# A minibinder against a BlaI/MecI/CopY family regulator

The starting design is a 66-residue minibinder that lays a three-stranded sheet and a helix against its target, a BlaI/MecI/CopY family transcriptional regulator from unclassified Candidatus Bathyarchaeota. Every structure and binding effect described here is predicted by computation, not measured.

Target sequence: MPFSLRVKFGSHEIEISGTREEVMKTIEELPDVVASVSKAFDAVDLKVKTSKPAASTVYPAISSSANCSEAVLKILETDWGKQQPRTLPELVNAMKANALHYPSTTLSGVLVWLVKKGRVKRWKTDKGYVYALTEKEA

Starting design: SPYPSYMNIRLYDRGRLIAYIYIYLDEGGRVGVISPYRNVTSPELRRFIREIRDAAVRVFRRLRRQ

The two are predicted to dock like this:
């Protein structure tokens, strides 16, 4: 019974809680809920979360790393790195939060190499390239 | 842009994160999907995650339509 689904898109974050069947039903109805958001209050156990400005600097902590490649992979493997695709500046800041001060050109080159090796995927957005780990087989 | 260029989904089972699903637009404007965390061996849970993924793609496409 205790499944929970957190969906983030645009400036919205929605949490749906319930059984497998309830979660499936609610996610399929999401477009109708969003289209009627000013008139719809809740379809299921729906929680509206507002971000706190003071919490905007929460970056992951990673274990000691031998090199830039190992460090950035660890960052991307954290919940923070999996929550959304991350830009180069975001990754630079996450590195700095772990006392890792590689030049951004070094990190950029490492990321290009990791993309070439199939460990990281990138795509272009209006904010530049974003990076995420490639899908691993289950 | 008022429409999302990506959708991020986190699925928890009794508080334990079991799946991340990222849905995005590539440079050609086509929908792409990445699931970088699927550490689940149960066939039933894997099927549930696939159902969530498929539903999320449909939802994302619908949210982008006028």
């Amino acid at each position: 019974m205790p499944f929970s689904l957190r969906v983030k898109f645009g400036s919205h974050e929605i949490e749906i809680s319930g059984t497998r069947e309830e979660v499936m039903k609610t996610i399929e109805e999401l477009p109708d809920v969003v289209a009627s958001v000013s008139k719809a209050f809740d379809a299921v156990d729906l929680k509206v979360k507002t971000s706190k400005p003071a919490a905007s600097t929460v970056y992951p902590a990673i274990s000691s790393s031998a090199n830039c490649s190992e460090a950035v992979l660890k960052i991307l493997e954290t919940d923070w790195g999996k929550q959304q695709p991350r830009t180069l500046p975001e990754l630079v800041n996450a590195m700095k939060a772990n006392a890792l001060h590689y030049p951004s050109t070094t990190l950029s080159g490492v990321l290009v190499w990791l993309v070439k090796k199939g460990r990281v995927k990138r795509w272009k957005t209006d904010k530049g390239y974003v990076y995420a780990l490639t899908e691993k087989e289950a | 842009s008022p429409y999302p260029s990506y959708m991020n989904i986190r699925l928890y089972d009794r508080g334990r994160l079991i799946a991340y699903i990222y849905i995005y637009l590539d440079e050609g404007g086509r929908v792409g999907v990445i699931s970088p965390y699927r550490n689940v061996t149960s066939p039933e849970l894997r099927r549930f995650i696939r159902e969530i993924r498929d539903a999320a793609v449909r939802v994302f496409r619908r949210l982008r339509r006028q």

The binder's first strand pairs with a target strand through backbone hydrogen bonds to target Ser4, Arg6 and Lys8. Its helix covers target Phe3, Leu5, Met24 and Pro31, while its second and third strands meet target Lys82 to Pro85 and Trp123. All substitutions are in the binder, and each design is made from, and compared with, the best design so far.

## The first and second strands

Q: What does Arg10→Glu do in the first strand?

A: The design ranks better. Arg10 forms a salt bridge with target Glu13 but sits close to the positive target Arg6. Glu10 keeps the backbone hydrogen bond to that arginine and forms a salt bridge with it. Turning repulsion into attraction probably explains the gain, and Glu10 is carried forward.

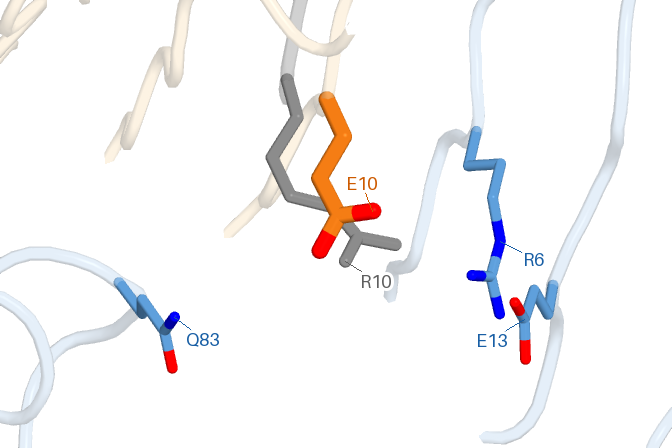
Arg10→Glu, with the old side chain gray, the new one orange, and target Arg6, Glu13 and Gln83 blue. These views use one predicted model apiece and draw its polar contacts as dashes; the description keeps to bonds found in a majority of the models.

Q: How do Leu11→Arg, Tyr20→Phe and Tyr24→Asn fare together?

A: They rank far worse and are dropped. Beforehand, Leu11 rests on target Phe3 and Leu5, Tyr20 on target Gln83, and Tyr24 on target Trp123. The variant cannot be placed reliably, so its contacts are unknown. Burying a charge or removing an aromatic ring could be costly, but neither is tested alone.

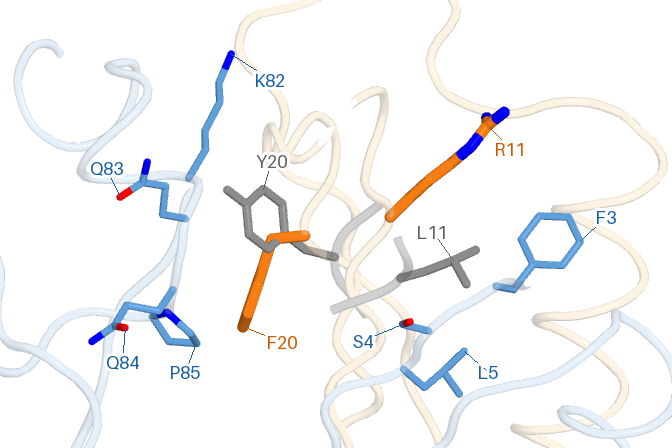
Tyr20→Phe and Leu11→Arg laid onto the earlier pose, near target Phe3, Leu5 and Gln83.

## The helix and the sheet beside it

Q: What follows from Ile52→Met in the helix?

A: A much weaker binder is expected, so Ile52 stays. Isoleucine touches target Leu5 and Met24, whereas methionine lies against target Val23, Met24 and Ile27. Binder Glu51 also loses its salt bridge with target Arg20. The longer, unbranched side chain may disturb how the helix sits.

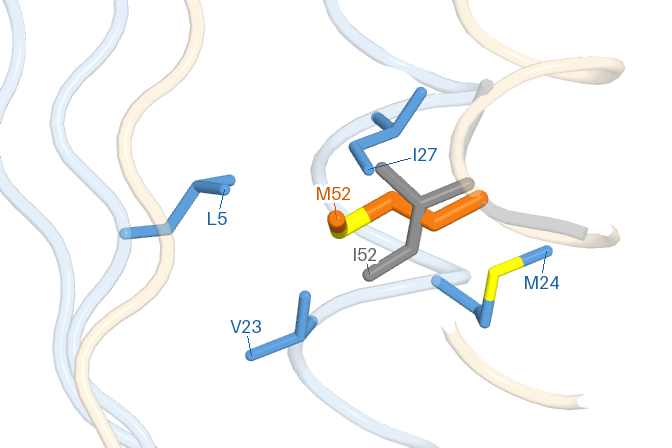
Ile52→Met, with the old binder laid onto the new pose, among target Leu5, Val23, Met24 and Ile27.

Q: What about Asn8→Val, Tyr20→Arg and Asp26→Glu in the sheet?

A: This design ranks better, and all three are kept. Val8 preserves the backbone pairing with target Lys8 and adds packing against it. Arg20 hydrogen-bonds to the backbone of target Lys82, where tyrosine leaned on target Gln83. Asp26 only grazed target Trp123, and Glu26 has no lasting contact. Valine's preference for strands and the new hydrogen bond may both help, but the credit cannot be divided.

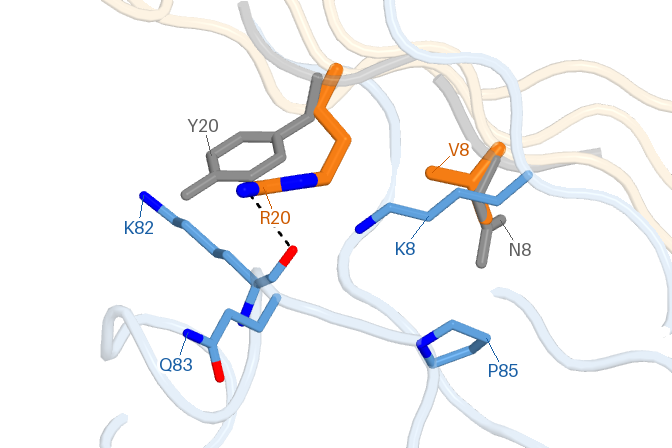
Asn8→Val and Tyr20→Arg with target Lys8, Lys82, Gln83 and Pro85.

Q: Does Leu25→Tyr in the second strand change the ranking?

A: It ranks about the same, and Leu25 stays. Either side chain only brushes target Trp123, which suggests this position contributes little to the interface.

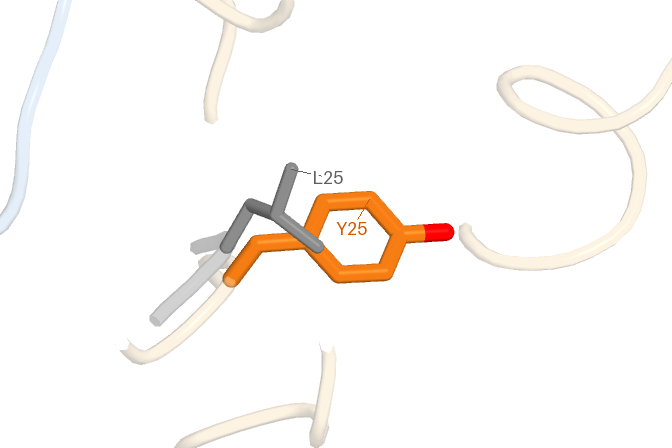
Leu25→Tyr, with no target residue near enough to draw.

Q: What happens with Phe48→Arg in the helix?

A: The design ranks far worse and is set aside. Phe48 spreads across target Phe3, Arg20, Val23 and Met24, and arginine retains only the methionine contact. A flexible, positive side chain is probably a poor replacement for a ring on this largely hydrophobic patch, especially beside target Arg20.

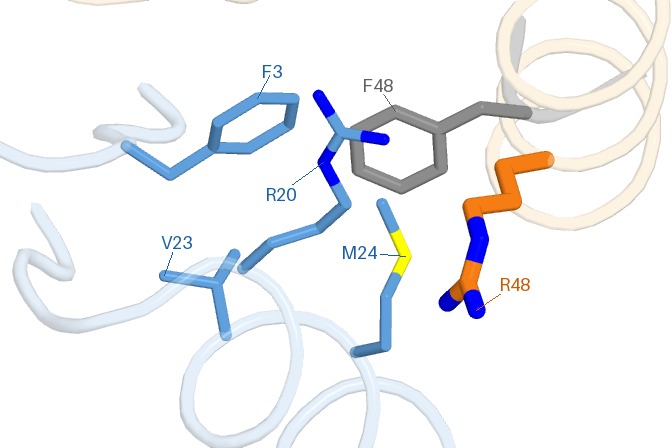
Phe48→Arg against target Phe3, Arg20, Val23 and Met24.

Q: How does Asp13→Val fare at the end of the first strand?

A: Predicted binding is about unchanged, so Asp13 remains. Both residues touch target Phe3. Elsewhere, binder Arg14 loses its pairing with target Pro2 while binder Tyr37 and Ile52 gain packing, changes that may offset each other.

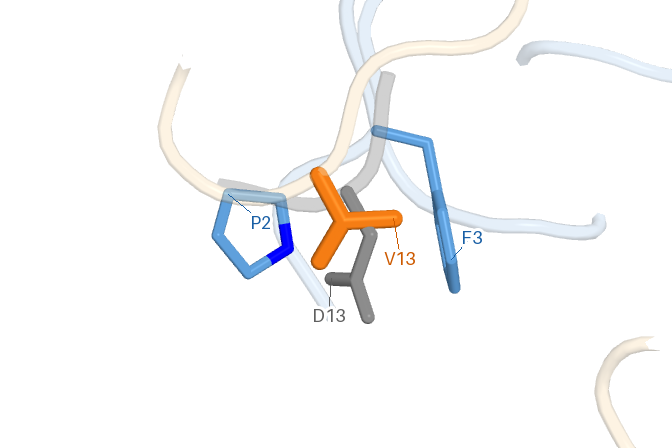
Asp13→Val beside target Pro2 and Phe3.

Q: What comes of combining Val8→Trp, Ala55→Tyr and Arg62→Leu?

A: The result is expected to be a weaker binder, and none is kept. Trp8 adds a contact with target Gln84, and Tyr55 reaches beyond alanine's partner, target Ile27, to target Met24 and Glu28. Leu62 stays on target Pro31 but gives up the salt bridge with target Asp32, and binder Tyr6 leaves target Pro85 and Trp123. The extra bulk may displace neighbouring contacts, though no single cause is isolated.

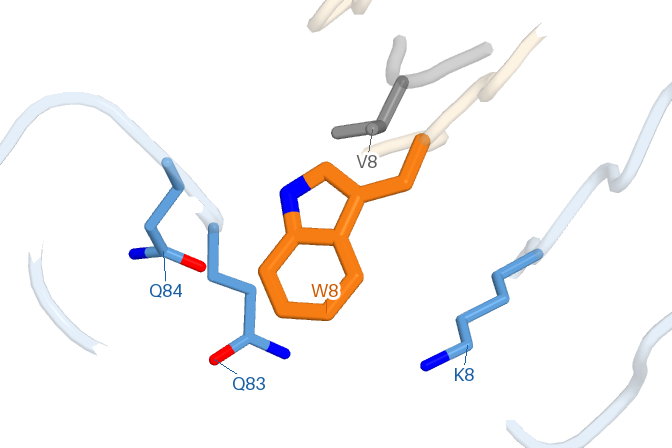
Val8→Trp with target Lys8, Gln83 and Gln84.

Q: And Leu45→Met, early in the helix?

A: It ranks about level with the best design so far, which keeps Leu45. Both side chains lie against target Phe3, which seems to accept either hydrophobic partner.

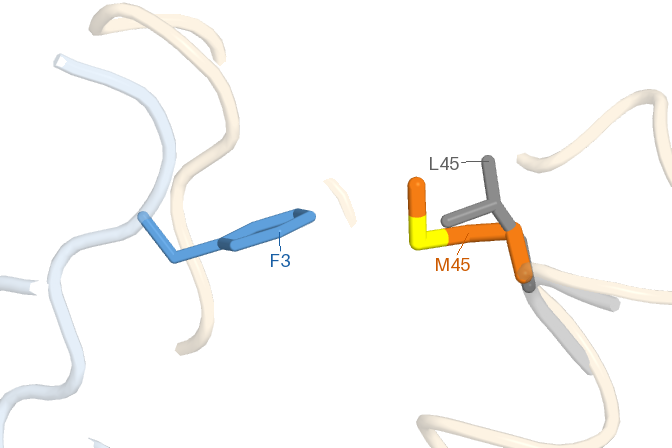
Leu45→Met next to target Phe3.

## The third strand and the helix face

Q: What does Pro36→Asp do in the third strand?

A: A stronger binder is expected, and Asp36 is carried forward. Proline makes no consistent contact, while aspartate forms a salt bridge with target Lys82. The gain plausibly comes from placing a negative charge within reach of that lysine.

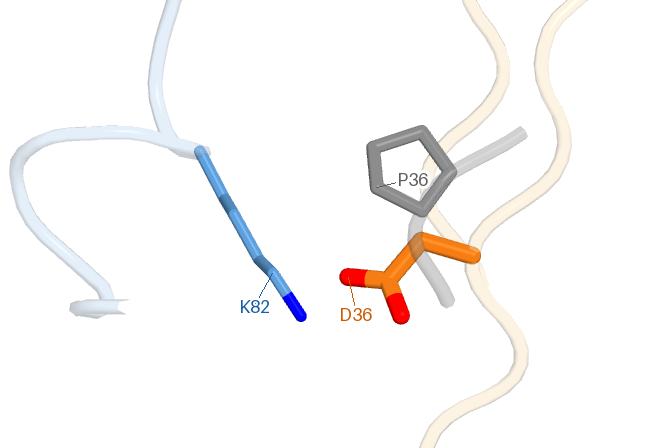
Pro36→Asp beside target Lys82.

Q: How does Ile52→Val compare?

A: The ranking is about the same, and Ile52 is retained. Valine touches target Ile27 in place of target Leu5 and Met24. Losing the leucine contact is therefore unlikely to explain the earlier methionine result by itself, and a compact, beta-branched shape may matter more.

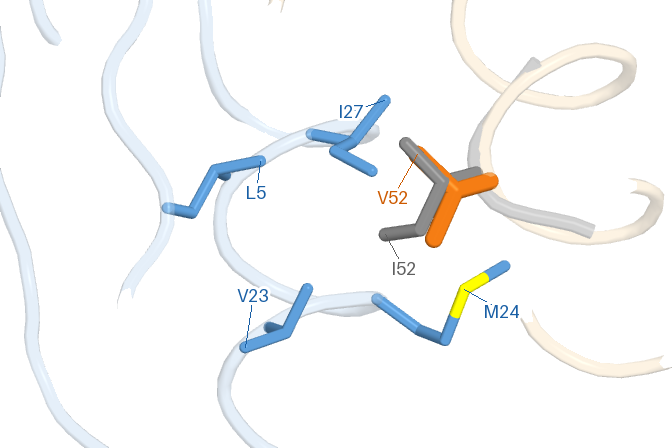
Ile52→Val among target Leu5, Val23, Met24 and Ile27.

Q: What is the joint effect of Glu26→Leu, Ile52→Leu and Ala55→Pro?

A: This design ranks far worse and is dropped. Leu26 meets target Trp123, where glutamate only skimmed target Lys121. Leu52 keeps isoleucine's partners and adds target Ile27, while position 55 shifts from that residue to target Met24 and Glu28. These contacts do not explain the drop. Proline within a helix breaks backbone hydrogen bonding and is a likely suspect, but the leucines may contribute.

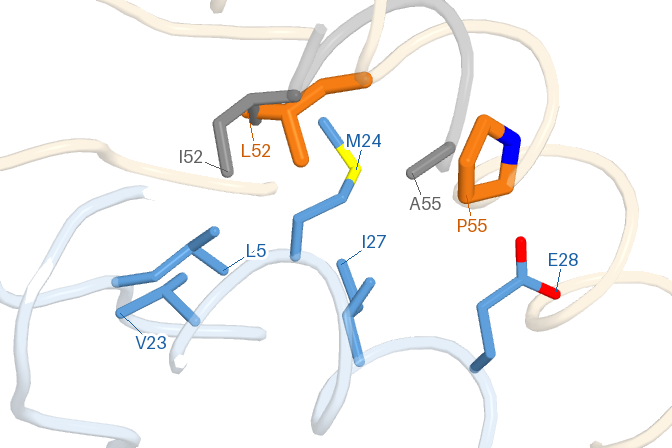
Ile52→Leu and Ala55→Pro with target Leu5, Met24, Ile27 and Glu28.

Q: What does the charge reversal Arg62→Glu do late in the helix?

A: Expected binding is much the same, and Arg62 stays. Glutamate still touches target Pro31 but loses the salt bridge with target Asp32 and a hydrogen bond to the backbone of target Glu28. Those polar contacts may be worth little, or new packing by binder Tyr3 and Pro4 may compensate.

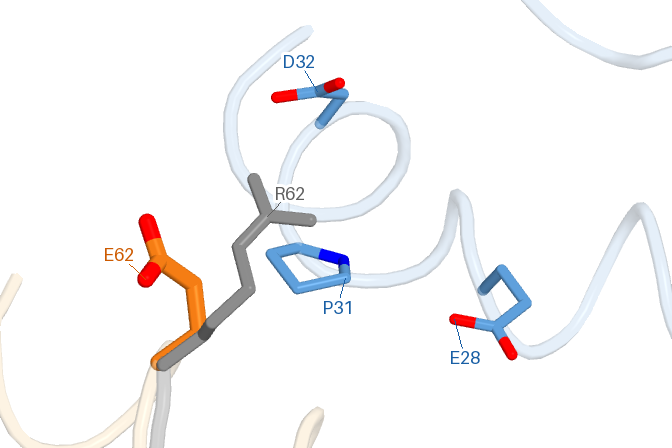
Arg62→Glu near target Glu28, Pro31 and Asp32.

## The paired strand and its surroundings

Q: How does Val8→Gln fare?

A: It ranks worse, so Val8 remains. Glutamine keeps valine's contacts with target Lys8 and adds a hydrogen bond to the backbone of target Gln83, but binder Glu10 loses its salt bridge with target Lys8. A small, strand-favoring residue may support this region better, which also fits the designs carrying asparagine or tryptophan here.

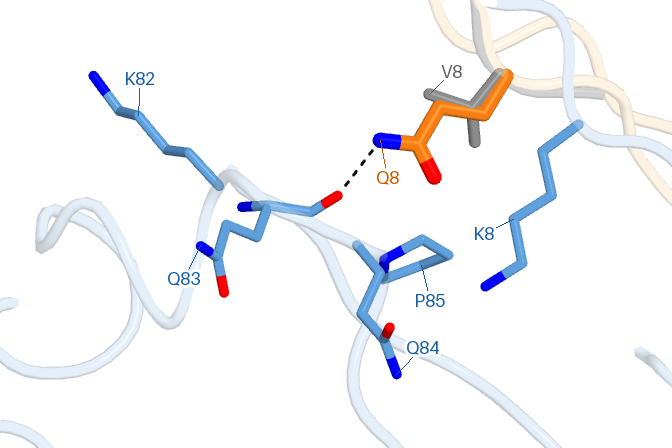
Val8→Gln with target Lys8 and Lys82 to Pro85.

Q: What follows from Phe48→Val?

A: The design is expected to be a weaker binder and is not kept. Phenylalanine covers target Phe3, Arg20 and Met24, but valine reaches only the last. Together with the larger drop for arginine, this suggests that both size and hydrophobicity count.

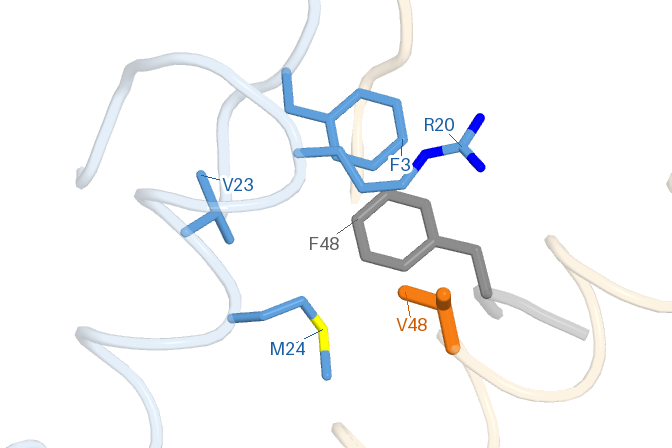
Phe48→Val against target Phe3, Arg20, Val23 and Met24.

Q: What happens when Glu26→Asp restores the starting residue?

A: The two designs rank about equally, and Glu26 stays. Glutamate scarcely reaches target Lys121, and aspartate has no stable partner. The earlier gain that introduced Glu26 thus probably comes from binder Val8, Arg20 or both.

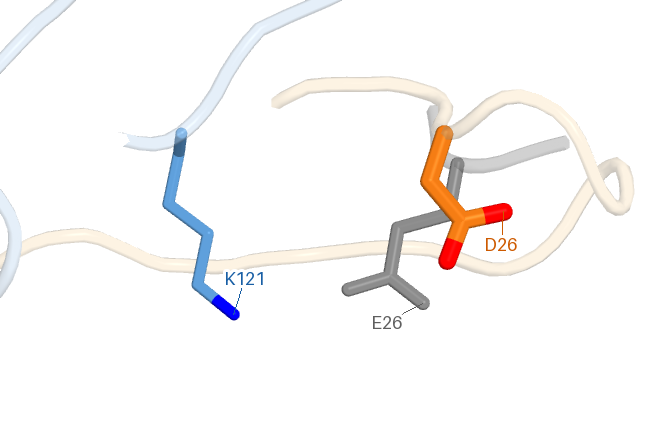
Glu26→Asp near target Lys121.

Q: How do Glu10→Arg, Tyr22→Phe and Ile34→Leu do together?

A: They rank worse, and none is adopted. Arg10 trades salt bridges with target Arg6 and Lys8 for one with target Glu13, again bringing like charges together. Phe22 packs more widely but lacks tyrosine's hydrogen bond to the backbone of target Lys82. Position 34 moves from target Lys121 and Glu135 to target Thr134. The first design implicates position 10, though the other two may share the cost.

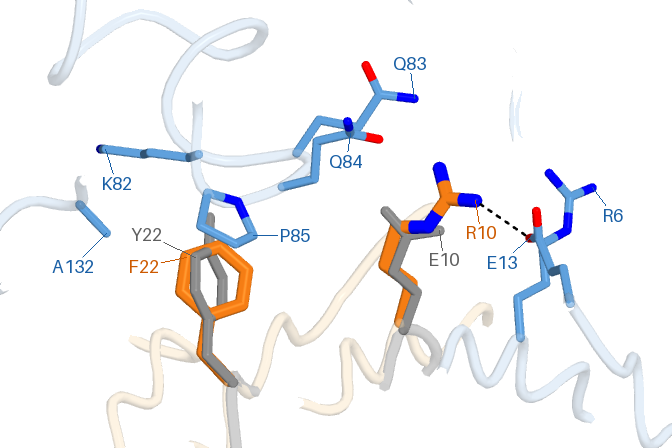
Tyr22→Phe and Glu10→Arg with target Arg6, Glu13, Lys82 to Pro85 and Ala132.

Q: What does Ser5→Pro do in the loop before the first strand?

A: It ranks better and is kept. Serine hydrogen-bonds to the backbone of target Lys124, whereas proline settles against target Phe9 and Gly10. Binder Tyr3 now meets target Lys124 and Thr125, and binder Phe60 gains a contact with target Phe9 as binder Pro4 loses one. Proline's rigid, nonpolar ring may hold the loop in a better-packed arrangement.

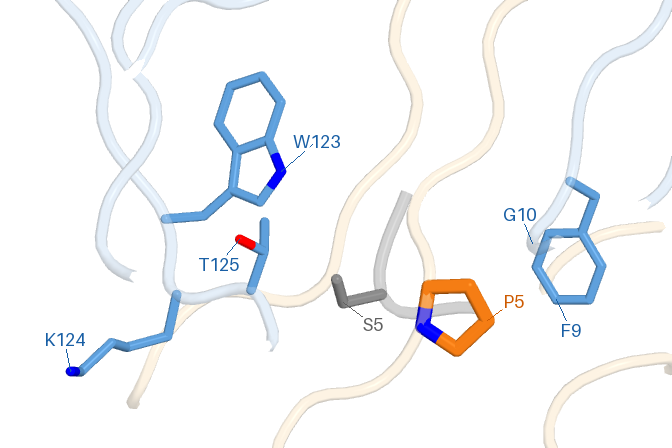
Ser5→Pro with target Phe9, Gly10, Trp123, Lys124 and Thr125.

## The whole interface

The best design overall carries Ser5→Pro, Asn8→Val, Arg10→Glu, Tyr20→Arg, Asp26→Glu and Pro36→Asp. It ranks far better than the start, and its interface is predicted with confidence.

Final design: SPYPPYMVIELYDRGRLIARIYIYLEEGGRVGVISDYRNVTSPELRRFIREIRDAAVRVFRRLRRQ

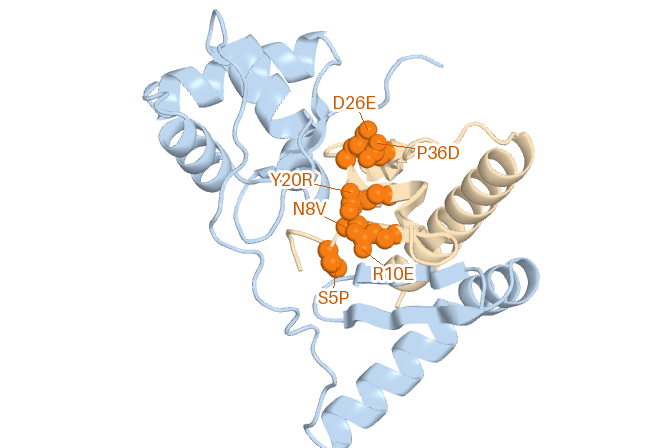
The final complex, with the target pale blue, the binder pale orange and side chains that differ from the start as orange spheres.

The predictions favor a paired first strand with compact valine at binder position 8, hydrophobic residues at 7, 9 and 11 facing target Phe3, Leu5, Val7 and Phe9, and proline at 5 in the preceding loop. In the helix, they favor a large hydrophobic ring at 48 and isoleucine or valine at 52.

They also favor acidic residues at binder positions 10 and 36, near target Arg6 and Lys82, although the final model retains a salt bridge only at 36. Binder Arg20, Tyr22 and Tyr24 cover target Lys82 to Pro85 and Trp123, but none is tested alone. Binder positions 13, 25, 26, 45 and 62 tolerate the single substitutions tried.

The predictions argue against arginine at binder position 10, glutamine at 8, arginine or valine at 48, and methionine at 52. Less certainly, because they appear only in combinations, a charge at 11, tryptophan at 8 and proline at 55 are also best avoided.